The target is an ABC-type transport auxiliary lipoprotein component domain-containing protein from Syntrophaceae, or possibly one domain of it: MNRTAMLILSALALLAASCASNRPAQFYTLNPAAAQTAAAPADCAVSVGPVFVPAAVDRPQIVLLTGPNQVFISEFDRWAAPLKEDIPRVVAHNLASLLGTSQVTVFPQSTALEASYRVVIDILQMESVSGKEIILDARWTVSSPKDGRALNNRMRIAEPARGGGYAELVAAHSRAFAQLSGRIADTIREMERQKQ

The starting binder is a nanobody, numbered sequentially along its chain rather than by an antibody scheme: QVQLQESGGGLVQAGGSLRLSCAASGRTLSDYTVGWFRQAPGKEREFVAAIYWSSGFAYDADSVKGRFAISRDNAKNTVYLQMNSLKPEDTAVYYCAAPDDTKTGSSDSIYDYWGQGTQVTVSS

Predicted complex (target, then binder):
Amino acid sequence: MNRTAMLILSALALLAASCASNRPAQFYTLNPAAAQTAAAPADCAVSVGPVFVPAAVDRPQIVLLTGPNQVFISEFDRWAAPLKEDIPRVVAHNLASLLGTSQVTVFPQSTALEASYRVVIDILQMESVSGKEIILDARWTVSSPKDGRALNNRMRIAEPARGGGYAELVAAHSRAFAQLSGRIADTIREMERQKQ
Amino acid sequence: QVQLQESGGGLVQAGGSLRLSCAASGRTLSDYTVGWFRQAPGKEREFVAAIYWSSGFAYDADSVKGRFAISRDNAKNTVYLQMNSLKPEDTAVYYCAAPDDTKTGSSDSIYDYWGQGTQVTVSS
């Protein structure tokens, strides 16, 4: 084998190694984690949304908090859908399970159905603390358009995610949204009791 | 301010059952989460189960799923942990805990009030 052929083979090997160094992006969705059915079905329609998300995490990339004032924004680990869309979807699914009803929709809904309750969620903090936990701090309002009642509250939820990378972080966020959904369901059931 | 008092710990054979109680005083638990944690010697404290007081919605760690059940009694201001099919690896000091507000979750970082703990020992 002559020197020219060896140089060509070496260049081809370097090009092949360079192409093999790229990794594909991984895409994550929140999972509805509230499987527990309430004792009695609620006879009400619920509209979930809008959901407001802090600007710092309102992006395709999953953001990790790596220090008190430092984040890492992964180019290879991404939300599969905007959080403003994925959060109301997962909360609506959780509420349907928790209230024992299929009458839970996502705002803006494609039908003209009148909701008994509207749920607006303002996420104040949604942090993925690297190697430790996730923090969800949210305020929500449940309002009844028919009679003008409204209740609001705030909740801070911490779920551990000490290892396992981004899949474990997304699972921890999913558990936190299940717990938030549980408190929203409690609020709806309280408002239902007051109606009676 | 809430004060939490665990009871019901003890020695039990593997496969047996035990029921822990967490009695609260100083305030009503009506709008709070109550959680159970455990710590074995030389290990980090780990989440076991928690319950939202108002609805009774409960959630538990995978390591105890299907074996432990958390419940509450509003009249007694008490939370229970029913532990079935006990294993030697369930041996630990069990703590109940509550936050000072509407905080919740399975991370111990958000729980502000802790009981003194009750020992559970599971022999083979």

The site combines a target strand running from Arg154 to Pro160, nearby Glu133 and Arg162, and a helical surface carrying Leu98, Gln179, Arg183 and Asp186. The binder's CDR3 loop pairs with the strand through backbone hydrogen bonds, CDR2 rests on the helical surface, and framework Glu44 forms a salt bridge with target Arg162. All structures and binding outcomes here are computed predictions, and none comes from an assay.

Step 1 looks at Ser55Gly in CDR2 with Thr104Val in CDR3, and the prediction is much weaker binding. In the starting design, Ser55 hydrogen-bonds to target Asp186, while Thr104 lies against target Met155 and Ile157 and pairs with the strand backbone. Each mutation removes a hydroxyl, but the variant cannot be placed reliably, and neither change can be singled out. The starting design remains the baseline.

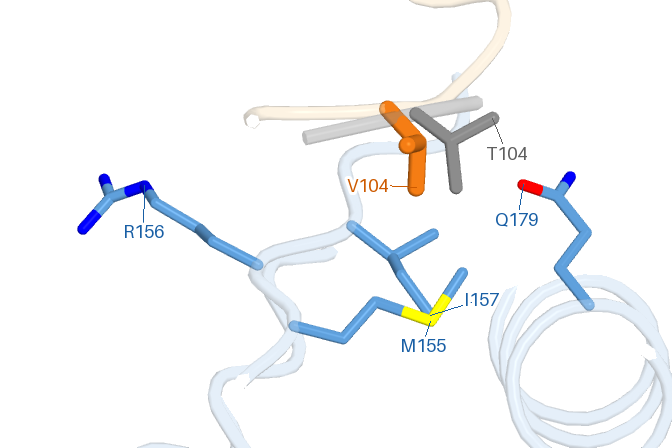
Thr104Val is shown with the old side chain in gray, the new one in orange, and target Met155, Arg156, Ile157 and Gln179 in blue. The close-ups each come from a single predicted structure, whose polar contacts are dashed; the text goes by what most predictions agree on, which may be fewer bonds.

Step 2 modifies CDR3 through Thr102Ser, and predicted affinity holds steady. A hydrogen bond to the backbone of target Arg154 gives way to a backbone-to-backbone bond with Arg156. The threonine methyl seems dispensable, and the baseline is unchanged.

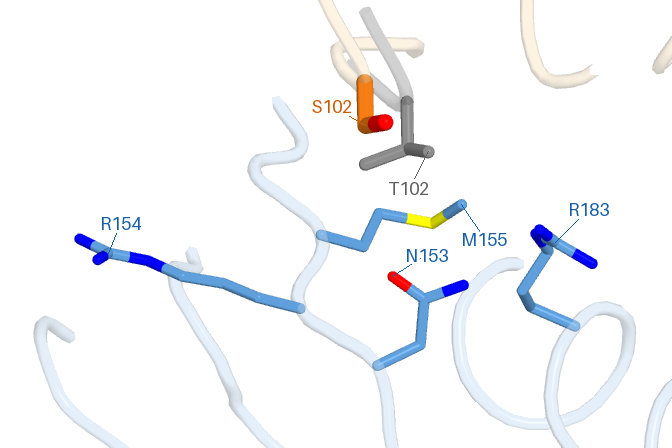
Thr102Ser is shown with target Asn153, Arg154, Met155 and Arg183.

Taken on its own in step 3, Asp101Glu appears to favor binding in the model. Asp101 in CDR3 has no persistent target contact, and the longer glutamate only grazes target Met155 and Arg183. Elsewhere, binder Thr102 gains a backbone bond to target Arg156, and binder Ser106 settles against target Pro160, so the benefit may come from a better-seated loop. This variant becomes the baseline.

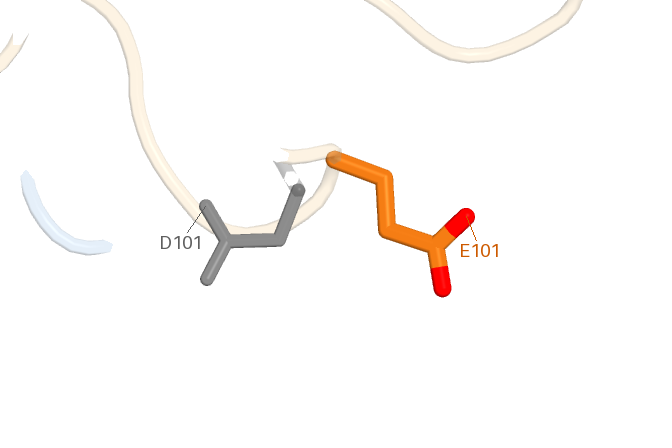
Asp101Glu is shown with no target residue near enough to draw.

Step 4 examines Tyr52Met in CDR2, and binding is predicted to stay about the same. The baseline tyrosine lies against target Arg183 and Asp186, whereas methionine meets Gln179 and Arg183, and binder Ile110 gains contact with target Arg156. A flexible nonpolar chain can apparently stand in for the ring. The mutation is not kept.

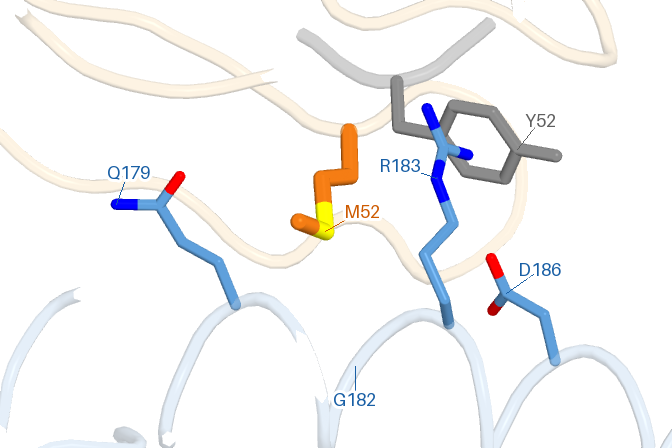
Tyr52Met is shown with target Gln179, Gly182, Arg183 and Asp186.

Step 5 alters CDR3 through Ser106Asn, and predicted affinity falls sharply. Asparagine keeps the backbone bonds to target Ala158 and Glu159 but loses serine's side-chain hydrogen bond to Glu159 and its contact with Pro160. Binder Phe57 and Tyr59 also lose their respective packing with target Leu98 and hydrogen bond to Gln179, suggesting that the larger residue shifts the whole interface. Ser106 stays.

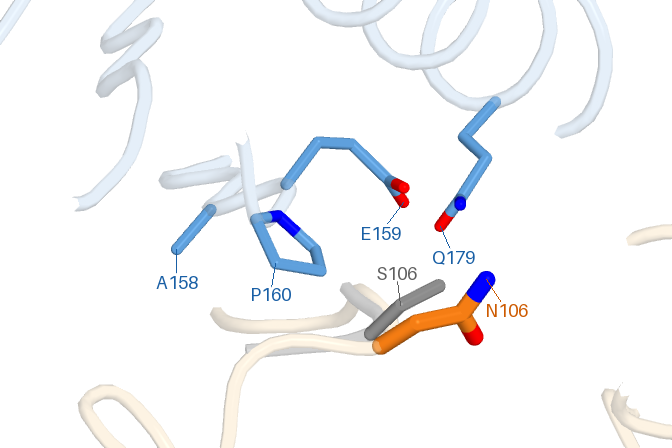
Ser106Asn is shown with target Ala158, Glu159, Pro160 and Gln179.

Taken together in step 6, Pro99Val and Thr102Ser are predicted to favor binding. Position 99 in CDR3 makes no lasting target contact with either residue, and position 102 keeps its backbone bond to target Arg156. Framework Arg45 gains a backbone hydrogen bond to target Arg162, and binder Ile110 reaches target Arg156. Replacing proline may relax the loop, since Thr102Ser is neutral in step 2, but Pro99Val is not tested alone. Both mutations enter the baseline.

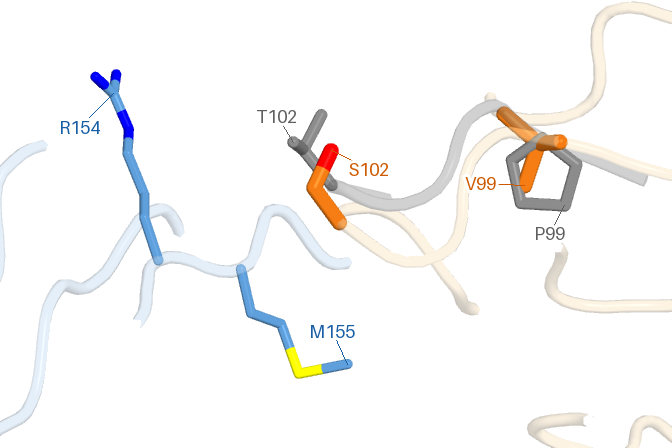
Thr102Ser and Pro99Val are shown with target Arg154 and Met155.

Step 7 looks at Ser55Gly with Ser106Gly, and the prediction is reduced binding. Gly55 gives up the hydrogen bond and packing with target Asp186. Gly106 preserves the backbone bonds but has no side chain to offer target Glu159 or Pro160. Either loss could account for the decline, and the pair is dropped.

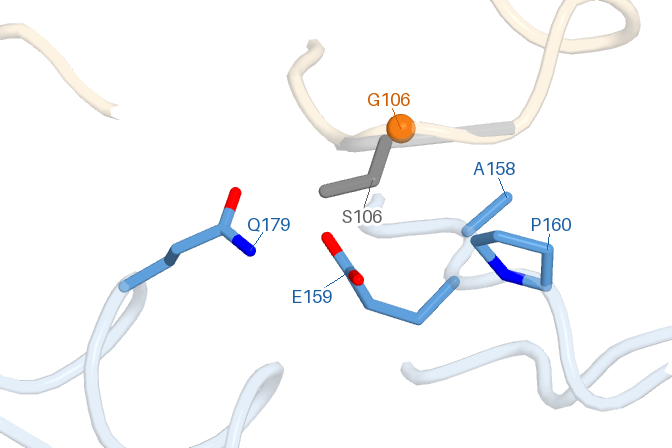
Ser106Gly is shown with target Ala158, Glu159, Pro160 and Gln179.

Step 8 modifies the binder through Ser55Gly and Ile110Phe, and predicted affinity falls steeply. In the baseline, Ser55 bonds to target Asp186, and Ile110 in CDR3 rests on target Arg156 and Ala158. A rigid ring may fit poorly against the strand, but no dependable complex emerges, and the two effects cannot be separated. Neither mutation is retained.

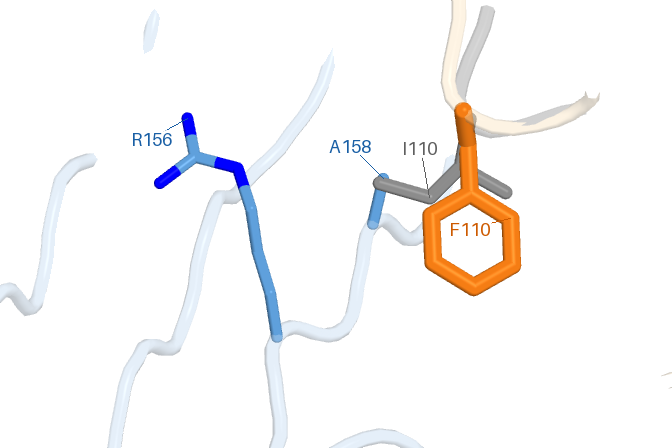
Ile110Phe is overlaid on the baseline pose with target Arg156 and Ala158.

On its own in step 9, Ser107Tyr appears to strongly disfavor modelled binding. This CDR3 serine hydrogen-bonds to target Glu133 and pairs with the Ala158 backbone, and tyrosine trades both bonds for packing against Glu133 and Pro160. New contacts form along the target helix, but binder Glu44 and Arg45 release target Arg162, and binder Tyr59 loses its bond to target Gln179. The bulky ring seems to tilt the binder, and the baseline stands.

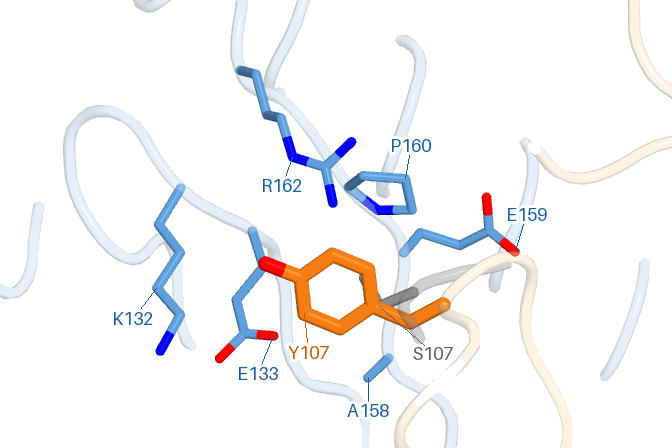
Ser107Tyr is shown with target Glu133, Ala158, Pro160 and Arg162 among its neighbors.

Step 10 examines Tyr52His, and the prediction is a large loss of binding. Tyr52 leans on target Arg183 in the baseline, while the variant has no reliable placement. Since methionine is tolerated here, a smaller, more polar ring may be a poor partner for the arginine's hydrocarbon stem. Tyr52 stays.

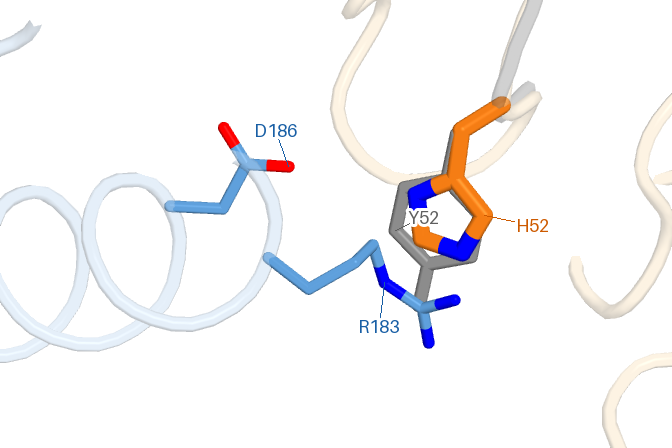
Tyr52His is overlaid on the baseline pose with target Arg183 and Asp186.

Step 11 changes the binder through Ser106Lys, and predicted affinity drops sharply. Lysine could in principle complement target Glu159, yet the model finds no convincing bound arrangement. The short hydroxyl that bonds to Glu159 beside target Pro160 probably suits this space better than a long charged chain. The mutation is discarded.

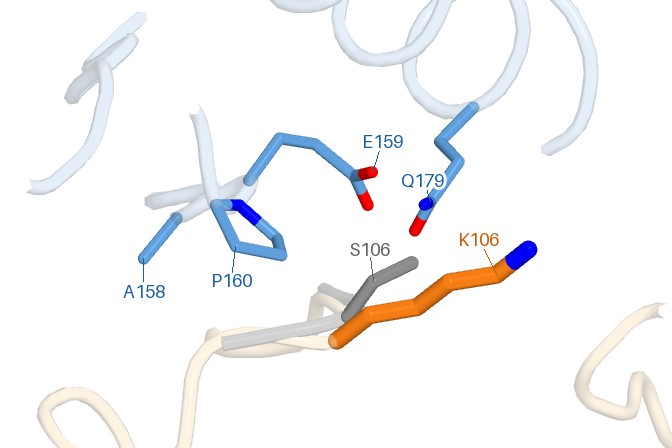
Ser106Lys is shown with target Ala158, Glu159, Pro160 and Gln179.

Taken as a pair in step 12, Gly105Phe and Ser107Thr are predicted to strongly disfavor binding. Gly105 in CDR3 brushes target Ile157, Ala158, Glu159 and Gln179, while Ser107 bonds to target Glu133 and Ala158. Both mutations add bulk where the loop runs close to the strand, so either may crowd it, although the variant's position is too uncertain to tell. The baseline is unchanged.

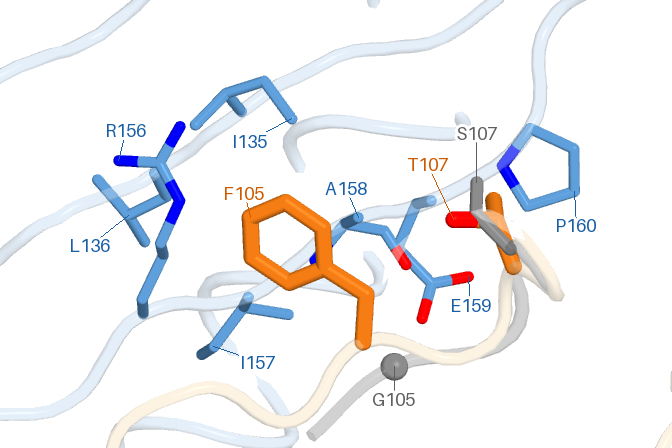
Ser107Thr and Gly105Phe are overlaid on the baseline pose with target Ile135, Leu136 and Arg156 through Pro160.

Step 13 looks at Gly105Arg alone, and the prediction is much weaker binding. The glycine's light contacts with strand and helix give way to a complex that cannot be modelled with confidence. Glycine probably matters for its small size or backbone freedom, a reading that also fits step 12. Gly105 stays.

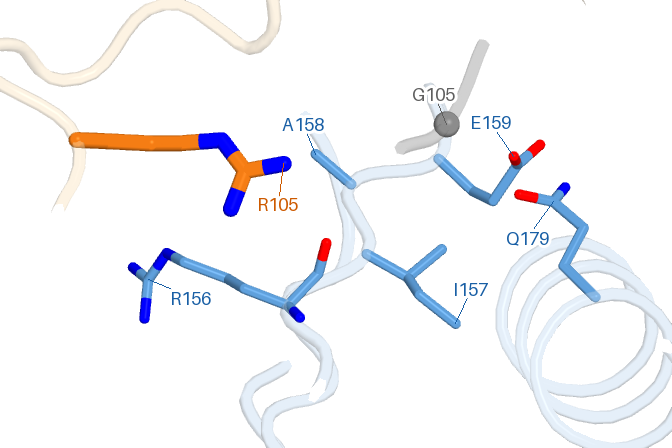
Gly105Arg is overlaid on the baseline pose with target Arg156 through Glu159 and Gln179.

Step 14 modifies the binder through Ser102Phe, and predicted affinity holds steady. The backbone bond to target Arg156 persists, and the ring adds contact with target Asn153 without evident benefit. This position seems to work mainly through its backbone. The baseline keeps Ser102.

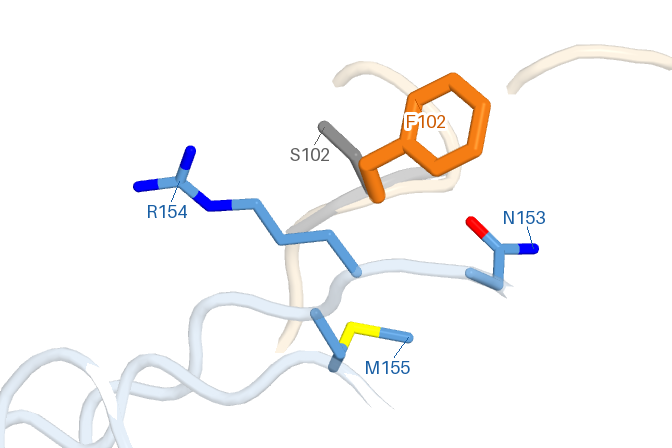
Ser102Phe is shown with target Asn153, Arg154 and Met155.

Together in step 15, Phe57Tyr and Ser102Tyr appear to disfavor binding in the model. Position 57 in CDR2 keeps its contact with target Gly182 but loses Leu98, and binder Arg45 loses its bond to target Arg162. Tyr102 makes the same contacts as the neutral Phe102. A hydroxyl at the nonpolar Leu98 contact is thus the likelier cause, though it is not isolated. Neither mutation is kept.

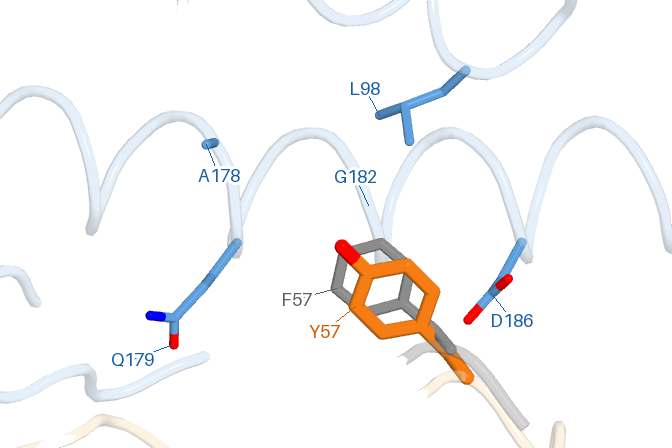
Phe57Tyr is shown with target Leu98, Ala178, Gln179, Gly182 and Asp186.

Step 16 examines Ser106Asp, and binding is predicted to fall greatly. Aspartate keeps the backbone bonds and gains a salt bridge to target Arg175 and a hydrogen bond to Gln179. However, it puts a negative charge beside target Glu159, where serine donates a hydrogen bond, and binder Arg45 again lets go of target Arg162. The repulsion and lost bonds apparently outweigh the gains, and Ser106 remains.

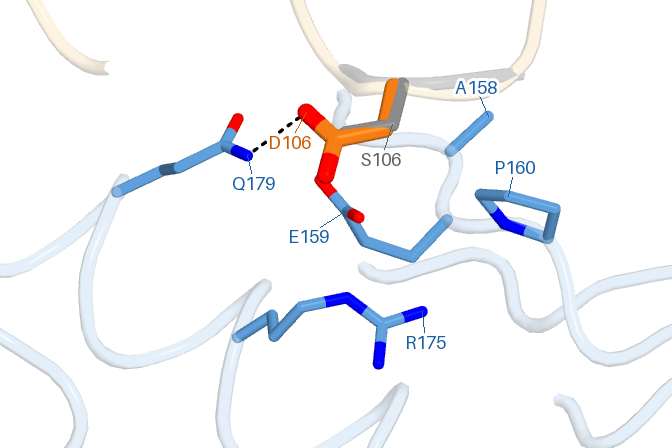
Ser106Asp is shown with target Ala158, Glu159, Pro160, Arg175 and Gln179.

Step 17 alters the binder through Ser55His and Thr104Tyr, and predicted affinity falls steeply. His55 still touches target Asp186 but no longer hydrogen-bonds to it, while Tyr104 keeps the strand pairing but loses contact with target Ile157. The bonds from binder Arg45 and Tyr59 to target Arg162 and Gln179 also disappear. Either larger side chain may unseat the binder, and the pair is dropped.

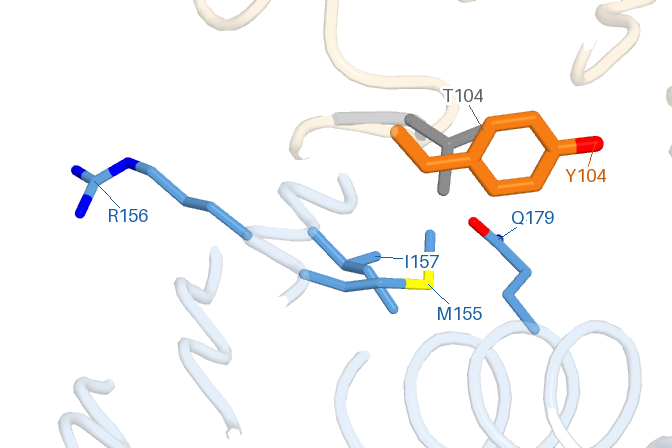
Thr104Tyr is shown with target Met155, Arg156, Ile157 and Gln179.

The best design is the baseline from step 6, carrying Pro99Val, Asp101Glu and Thr102Ser. It is predicted to bind far better than the starting design, and its interface is modelled with confidence. Its sequence is: QVQLQESGGGLVQAGGSLRLSCAASGRTLSDYTVGWFRQAPGKEREFVAAIYWSSGFAYDADSVKGRFAISRDNAKNTVYLQMNSLKPEDTAVYYCAAVDESKTGSSDSIYDYWGQGTQVTVSS

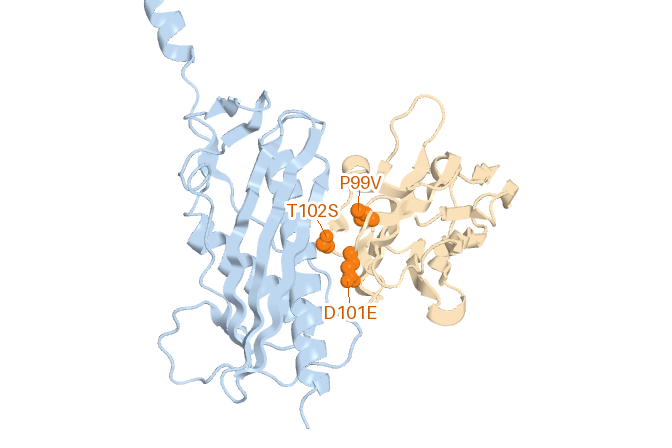
The final complex is shown with the target in pale blue, the binder in pale orange, and the side chains changed by Pro99Val, Asp101Glu and Thr102Ser as orange spheres.

The predictions favor a binder whose CDR3 lies closely along the target strand, with binder positions 102, 104, 106 and 107 pairing with the backbone of target Arg156 and Ala158. The center of this loop suits small residues: glycine at 105, and serines at 106, 107 and 109 that hydrogen-bond to target Glu159 and Glu133. Binder Thr104 and Ile110 supply compact packing, although their replacements are tested only in pairs. Binder Glu44 and Asp108 offer negative charge to target Arg162, which also bonds to the backbone of binder Arg45.

On the helical surface, the favored binder has tyrosine or methionine at 52 against target Arg183, phenylalanine at 57 against target Leu98, and hydroxyls at 55 and 59 for target Asp186 and Gln179. The predicted gains come from changes among binder positions 99, 101 and 102, probably through loop seating, and position 102 accepts side chains of quite different sizes. The predictions argue against histidine at 52, against bulk or charge from 105 to 107, and against new contacts made at the cost of the existing hydrogen bonds to the target's acidic residues.